# Reshaping a nanobody against a putative amino acid ligase

The target is a putative amino acid ligase from Streptococcaceae, found clustered with an amidotransferase.

Target sequence: MSVAEFFGVAPEKIKAGFDKSRAVFGRQETFKIGDKSCTLVLIKNPVGASQALDMIKLAPYPFTLSVLLNANYADGIDTSWIWDANFEAVLDMDIPQAFAGGVRHSEIARRLRVTGYDENNITEAESLEDIMALIESQTTEHAYILATYTAMLQFREILASRHAVGKEMN

Starting nanobody: QVQLQESGGGLVQAGGSLRLSCAASAAIFSTEVMGWYRQAPGKERAAAAAATPRGVTIAADSVKGRFTISRDNAKNTVYLQMNSLKPEDTAVYYCAARSILRIGEEYWGQGTQVTVSS

Predicted starting complex, target first:
Amino acid sequence: MSVAEFFGVAPEKIKAGFDKSRAVFGRQETFKIGDKSCTLVLIKNPVGASQALDMIKLAPYPFTLSVLLNANYADGIDTSWIWDANFEAVLDMDIPQAFAGGVRHSEIARRLRVTGYDENNITEAESLEDIMALIESQTTEHAYILATYTAMLQFREILASRHAVGKEMN
Amino acid sequence: QVQLQESGGGLVQAGGSLRLSCAASAAIFSTEVMGWYRQAPGKERAAAAAATPRGVTIAADSVKGRFTISRDNAKNTVYLQMNSLKPEDTAVYYCAARSILRIGEEYWGQGTQVTVSS
């Protein structure tokens, strides 16, 4: 992709950042929310979710963890697959605050509680706008966001609309 | 222009209570995450509590069970009820508003001093 016109930055840097986001486990991307460094990762089955959790536990810094679970047609209506994913890995991570979001936020919150993660550090918010604003409100500077397909699309749409205001004049 | 005005700070004995208030302009209260932050001498500013427009609240681990954030929509005011105060809670407390509509758009109050004597 010739991206110099599209993004207004050097093609090498855009391509490298873009490729890096897509190359690691296929469907992840990195971006900023305010001054927060964020990584959005698609999850849709136990293997993919377990691989994402294995990757993020290597992070050498504290981070907030958001898990966004929708159950539209494109996500699959049955969310029981989250019980086959290794969410217990969160116990090896430095997560000051976890967010359970999307239409099925209560299912994710329950899944996280069963791992033994401190339930007092689990916050539920169905609204993805609220999740995004809560991430920004934390002192913790890094965030990982694991999302099912339509939750990922909604999150990206909200993010793009908010960033479009800041990029309209380049 | 968003304007935030804090009040309610002061000197209190350990074990006591204070209620901080932050009045926000009507133009932004329904679309902002309202938060309380504190900065102790020689420390970095840290989040203490926040409340979303939809009523989701969060508190830092160090203050859970002791501090409660609440909103009064009729007065466009957010409160921080601070109970069982400890000397470690001594800090300047700042009210902040963060837009849910525009990333990075934030407004800060001037701060109010809370001093907890032993």
């Amino acid at each position: 992709m010739s991206v110099a016109e599209f993004f207004g930055v050097a093609p090498e840097k855009i391509k490298a950042g873009f490729d890096k986001s897509r190359a690691v486990f296929g469907r992840q991307e990195t971006f900023k929310i305010g001054d927060k460094s964020c990584t959005l990762v698609l999850i849709k089955n136990p293997v993919g979710a377990s691989q994402a959790l294995d990757m993020i536990k290597l992070a050498p810094y504290p981070f907030t963890l958001s898990v966004l679970l929708n159950a539209n047609y494109a996500d699959g209506i049955d969310t029981s697959w989250i019980w086959d994913a290794n969410f217990e890995a969160v116990l090896d991570m430095d997560i000051p605050q976890a967010f359970a979001g999307g239409v099925r936020h209560s299912e994710i919150a329950r899944r996280l509680r069963v791992t033994g993660y401190d339930e007092n550090n689990i916050t539920e918010a169905e609204s993805l706008e609220d999740i995004m604003a809560l991430i920004e409100s934390q002192t913790t500077e890094h965030a990982y966001i694991l999302a099912t397909y339509t939750a990922m699309l909604q999150f990206r749409e909200i993010l793009a609309s908010r960033h479009a205001v800041g990029k309209e004049m380049n | 222009q968003v304007q935030l005005q804090e009040s309610g700070g002061g000197l209190v004995q350990a074990g006591g209570s204070l209620r901080l208030s932050c009045a926000a302009s009507a133009a932004i209260f329904s679309t902002e995450v309202m938060g309380w932050y504190r900065q102790a001498p020689g420390k970095e500013r840290a989040a203490a509590a926040a409340a979303t427009p939809r009523g989701v609240t969060i508190a830092a681990d160090s203050v859970k069970g002791r501090f409660t954030i609440s909103r009064d929509n009729a007065k466009n005011t957010v409160y921080l009820q601070m109970n069982s105060l400890k000397p470690e809670d001594t800090a300047v407390y700042y009210c902040a508003a963060r837009s849910i509509l525009r990333i990075g758009e934030e407004y800060w109050g001037q701060g109010t001093q809370v001093t907890v004597s032993s």

The site centres on a target helix carrying D130, A133, L134, E136 and S137. The binder's CDR2 covers one side and reaches the neighbouring strands, CDR3 extends toward target R162, and the framework meets target loops at N120 and T139.

Numbering is sequential along each chain, and residues belong to the binder unless marked as the target's. All structures and effects on binding are computed rather than measured.

## Round 1

Together, I58N, L101D and R102S are predicted to make the binder more potent. I58 rests against target Q97 and F99, whereas N58 hydrogen-bonds to target Q97, T123 and Q138, polar partners that suit an amide. D101, like the leucine, only grazes target R162, while S102 settles against target V165. The swaps share the credit, and this becomes the current lead.

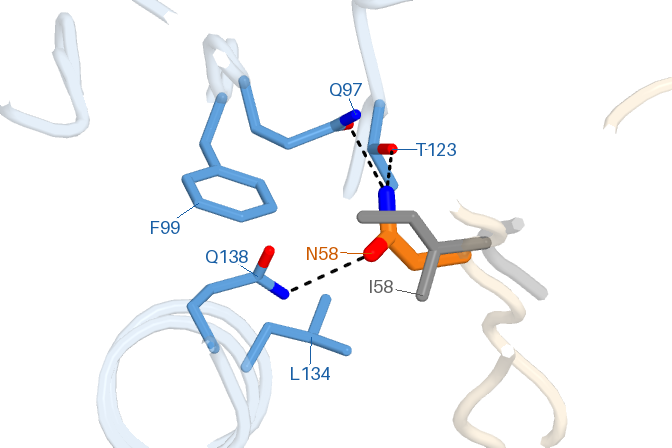
I58N near target Q97, T123 and Q138, with the old side chain gray, the new one orange and target residues blue. These views use one predicted model apiece and draw its polar contacts as dashes; the discussion ignores those that don't recur across predictions.

## Round 2

T52I, R54E, N58Y and D101Y appear to impair modelled binding severely, and the lead stays. No reliable pose emerges, so only the old contacts guide us. Isoleucine cannot keep T52's hydrogen bond to target D130, glutamate would face that acid with a like charge, and tyrosine may crowd N58's site.

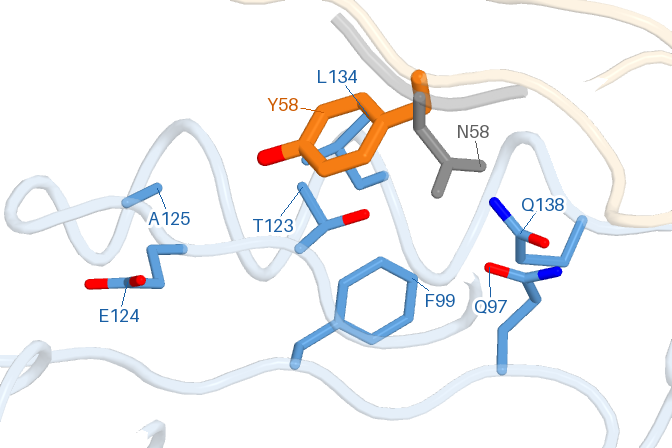
N58Y overlaid on the earlier pose, near target Q97, F99 and Q138.

## Round 3

If the binder takes V56T, N58Q, R98T and G104K, its complex is expected to form far less readily, so none is kept. The variant cannot be placed with confidence. In the lead, R98 and the G104 backbone both meet target E136, so these swaps could disturb CDR3 and CDR2 at once.

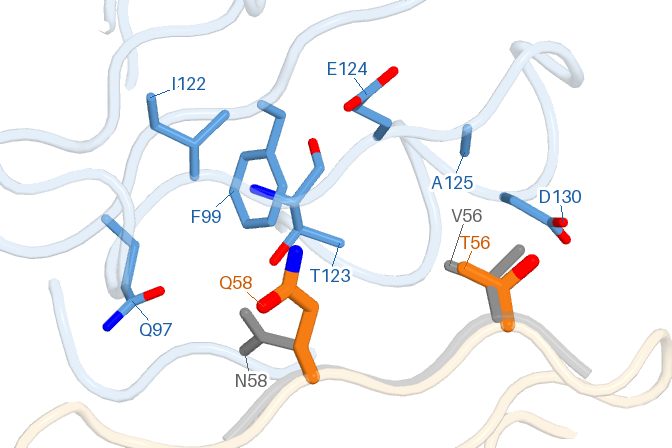
N58Q and V56T overlaid on the earlier pose, near target Q97, T123 and A125.

## Round 4

Modelling suggests that with I100V the binder retains about the same affinity. The shorter side chain gives up contact with target E129, while the backbone hydrogen bond to target R162 survives. That lost packing seems to matter little. The lead keeps I100.

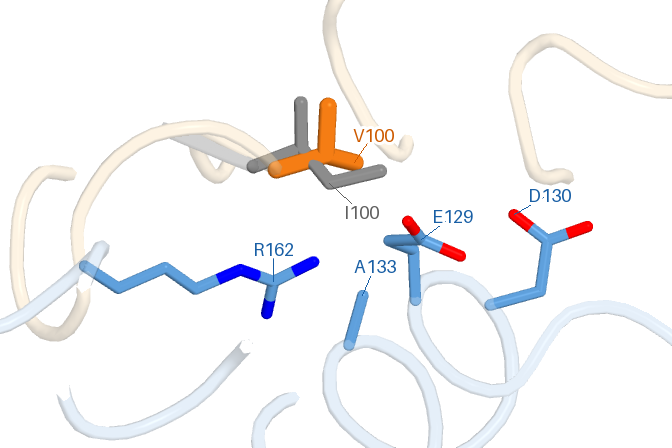
I100V near target E129, A133 and R162.

## Round 5

Against the current lead, the R54S, R98F and I103F variant has far worse predicted binding and is dropped. Its pose is uncertain. The aromatic rings may fit poorly where R98 lies against target E136 and I103 against target I33 and R162, but their effects cannot be separated from shortening R54 beside target D130.

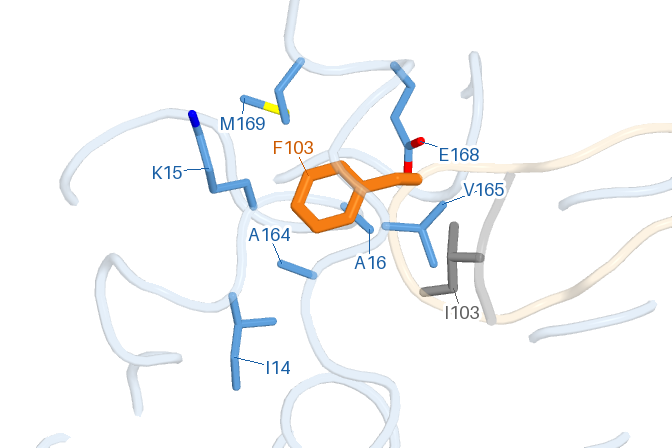
I103F overlaid on the earlier pose, near target A164, V165 and M169.

## Round 6

N58T, I100T and I103T are predicted to leave the binder much less potent, so the lead stands. T58 hydrogen-bonds to target Q97 and T123 and touches target L134, but loses the bond to target Q138. T100 now contacts target A133 and T103 target M169. Both let go of target R162, and G104 loses its backbone bond to target E136, suggesting a loosened CDR3.

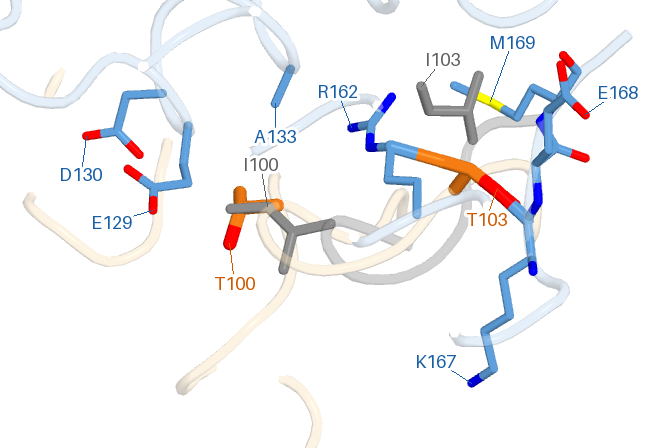
I103T and I100T with target A133, R162 and M169.

## Round 7

R54G, D101L and S102Y appear to weaken computed binding sharply, leaving no trustworthy pose and the lead unchanged. Glycine removes the side chain that engages target S127 and D130, and tyrosine may be too bulky where S102 meets target V165. D101 has little contact to lose here.

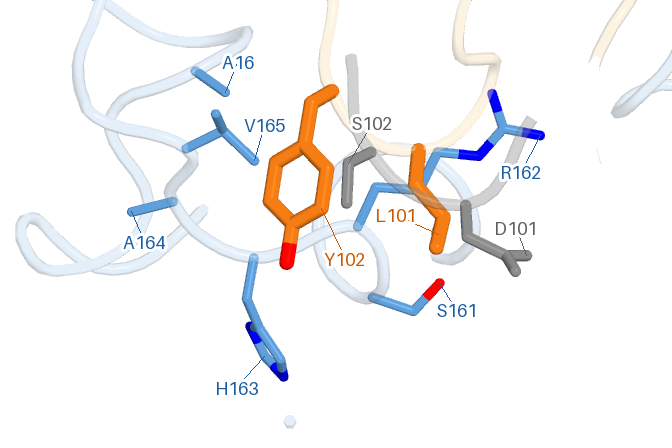
S102Y and D101L overlaid on the earlier pose, near target R162 and V165.

## Round 8

With N58Q alone, the complex is expected to form far less readily, so N58 stays. Glutamine offers the same amide on a chain one methylene longer, yet no convincing pose results. The hydrogen bonds to target Q97, T123 and Q138 probably depend on asparagine's exact reach. This swap could also suffice to explain round 3.

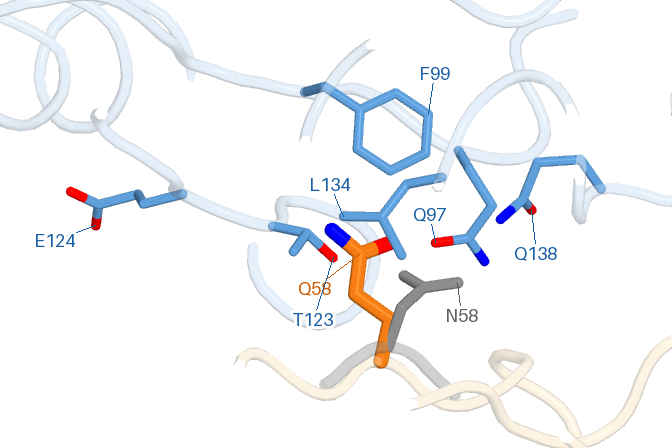
N58Q overlaid on the earlier pose, near target Q97, T123 and Q138.

## Round 9

Modelling suggests that the binder gains affinity with A50F. Alanine scarcely reaches target L134 and S137, whereas the ring lies against target S137, plausibly filling spare room. R98 also gains a salt bridge to target E136 and a hydrogen bond to target S137. F50 joins the lead.

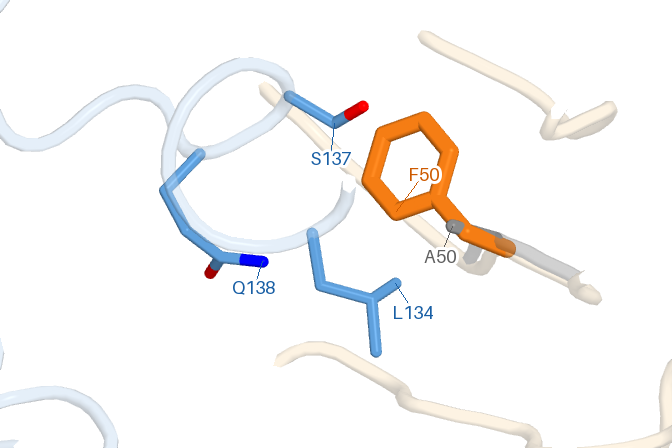
A50F beside target L134, S137 and Q138.

## Round 10

The F50A, R54S, I103P and E106H variant is judged better in predicted binding and becomes the current lead, despite undoing the previous swap. The pose shifts. H106 hydrogen-bonds to target D35 and E136, acids that would tend to repel the old glutamate, which had no stable contact. S54 trades the salt bridge with target D130 for a hydrogen bond.

A50 merely brushes target S137, and P103 gives up the isoleucine's packing, while T52 gains contact with target A133 and V56 with target D130. H106 is an attractive explanation, but no variant isolates it.

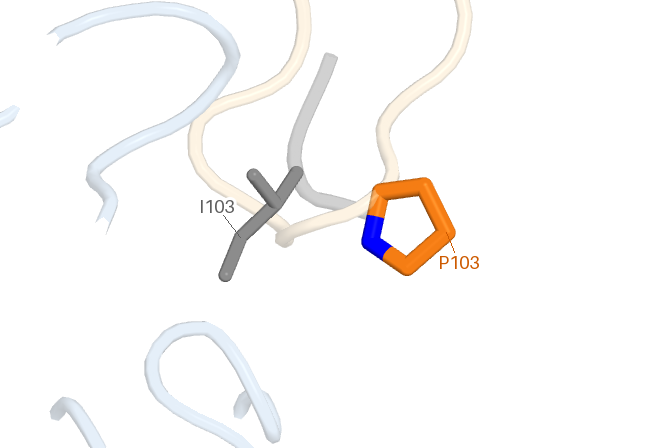
I103P with the old binder overlaid on the new pose and no target residue close enough to draw.

## Round 11

S99G is predicted to make the binder less potent, so serine stays. Neither residue makes much contact, but the neighbours change. D101 loses its backbone hydrogen bond with target G34, and S102 leaves target K32 and A164. Although R98 gains a salt bridge to target D35, glycine's flexibility probably costs the loop its shape.

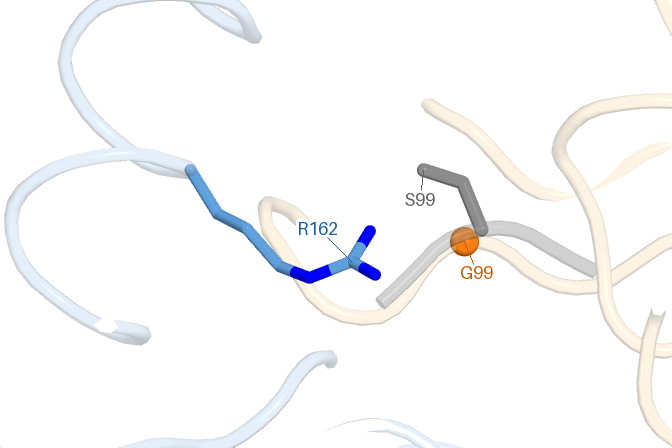
S99G near target R162.

## Round 12

T52Y, S54N, R98E and S102R appear to damage modelled binding badly and are discarded. With no dependable pose, the old contacts suggest possible causes. Tyrosine may not fit where T52 nestles against target D130, A133 and L134, and R98E would turn a salt bridge with target E136 into repulsion.

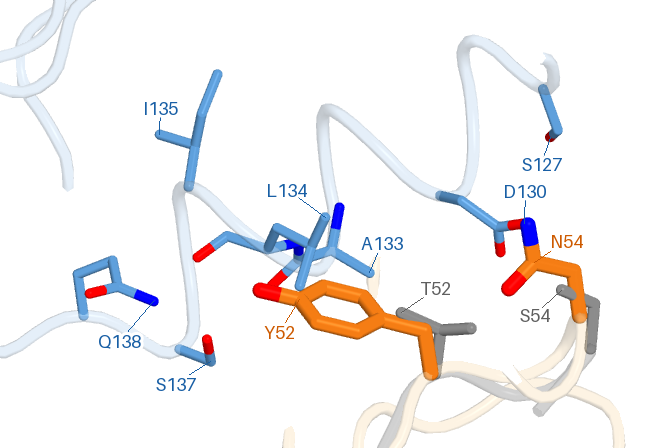
T52Y and S54N overlaid on the earlier pose, near target D130, A133 and L134.

## Round 13

If the binder takes V33I, R98F, D101L and S102R, the complex is predicted to form much less readily, and the lead holds. The geometry is unresolved, but hydrophobic replacements cannot keep the salt bridges from R98 to target E136 and from D101 to target R162. The other swaps may contribute too.

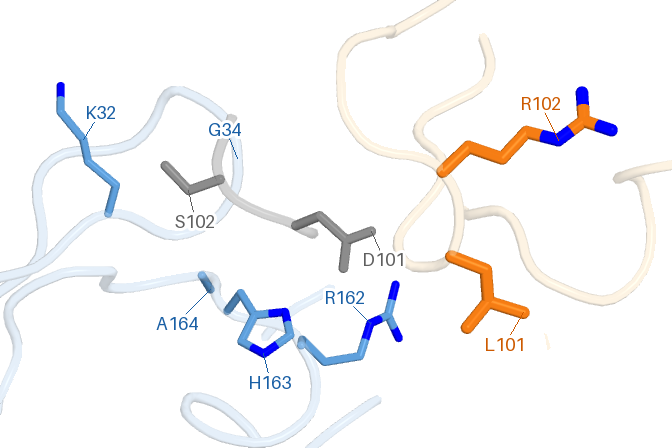
D101L and S102R overlaid on the earlier pose, near target K32, G34 and R162.

## Round 14

Modelling suggests a large loss of affinity with V33I, S54G and R98K, so none carries forward. Again no firm pose is found. Isoleucine adds bulk against target A133, glycine removes the hydroxyl beside target D130, and lysine keeps the charge but may miss arginine's geometry at target E136. Any could be responsible.

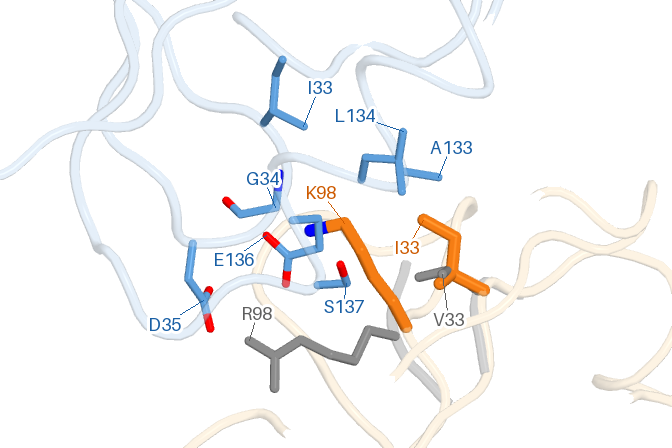
R98K and V33I overlaid on the earlier pose, near target D35, A133 and E136.

## Round 15

The V56S variant is judged far worse in computed binding, and valine stays. V56 sits against target A125 and D130, while the serine variant has no credible pose. This small nonpolar contact probably helps seat CDR2, and serine is both shorter and more polar.

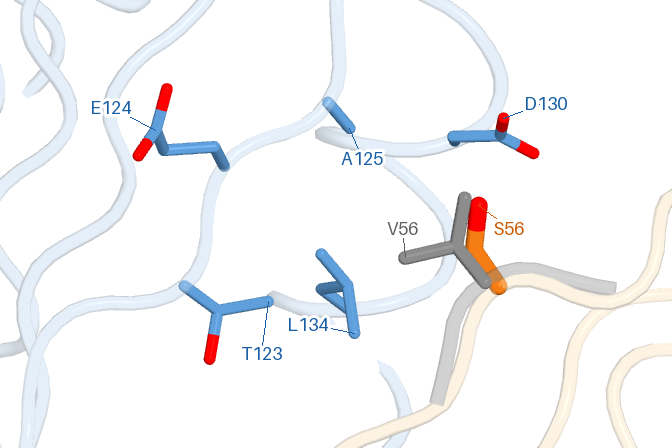
V56S overlaid on the earlier pose, near target A125 and D130.

## Round 16

E32R is predicted to make the binder more potent and is kept. Neither side chain touches the target consistently, so direct contacts do not explain the gain. Elsewhere, R98 gains a salt bridge to target D35, D61 hydrogen-bonds to target N120, and Y37 meets target T139 as A47 loses its bond there. Reversing the charge may suit this largely acidic site at a distance.

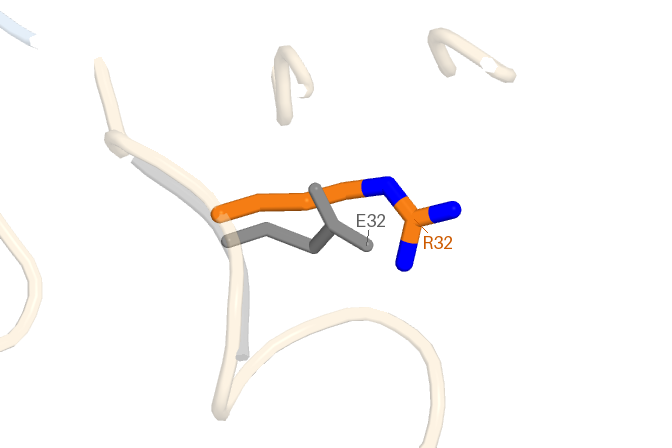
E32R, with no target residue close enough to draw.

## The resulting design

The round 16 design is the best overall, with far better predicted binding than the start and a confidently modelled interface. It carries E32R, R54S, I58N, L101D, R102S, I103P and E106H.

Final sequence: QVQLQESGGGLVQAGGSLRLSCAASAAIFSTRVMGWYRQAPGKERAAAAAATPSGVTNAADSVKGRFTISRDNAKNTVYLQMNSLKPEDTAVYYCAARSIDSPGEHYWGQGTQVTVSS

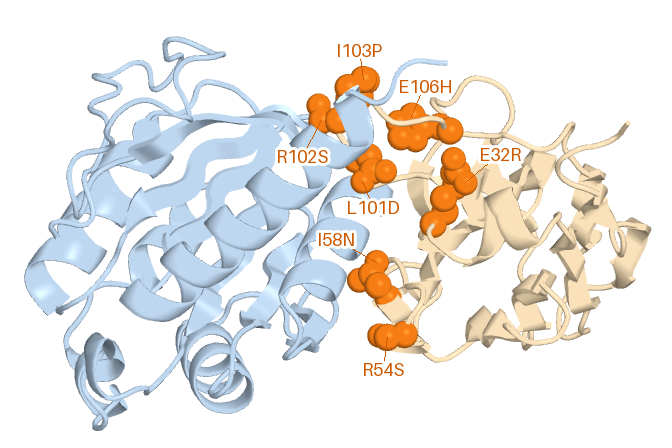
The final complex, with the target pale blue, the binder pale orange and side chains that differ from the start as orange spheres.

## What this target wants

The predictions favor a compact, closely fitted CDR2. Single swaps support asparagine at 58 for target Q97, T123 and Q138, and nonpolar valine at 56 against target A125. The small hydroxyl residues T52 and S54 serve target D130, though that evidence comes from contacts and combined swaps. V33, Y37, D61 and K64 extend the interface.

In CDR3, the models favor R98 and H106 facing the acidic patch at target D35 and E136, D101 pairing with target R162, and an aliphatic residue at 100. S99 and R32 seem to help indirectly.

The predictions argue against lengthening N58, putting serine at 56 or putting glycine at 99. Every variant replacing T52 or R98 also fares much worse, always alongside other swaps, so keeping them is prudent though their individual roles remain untested.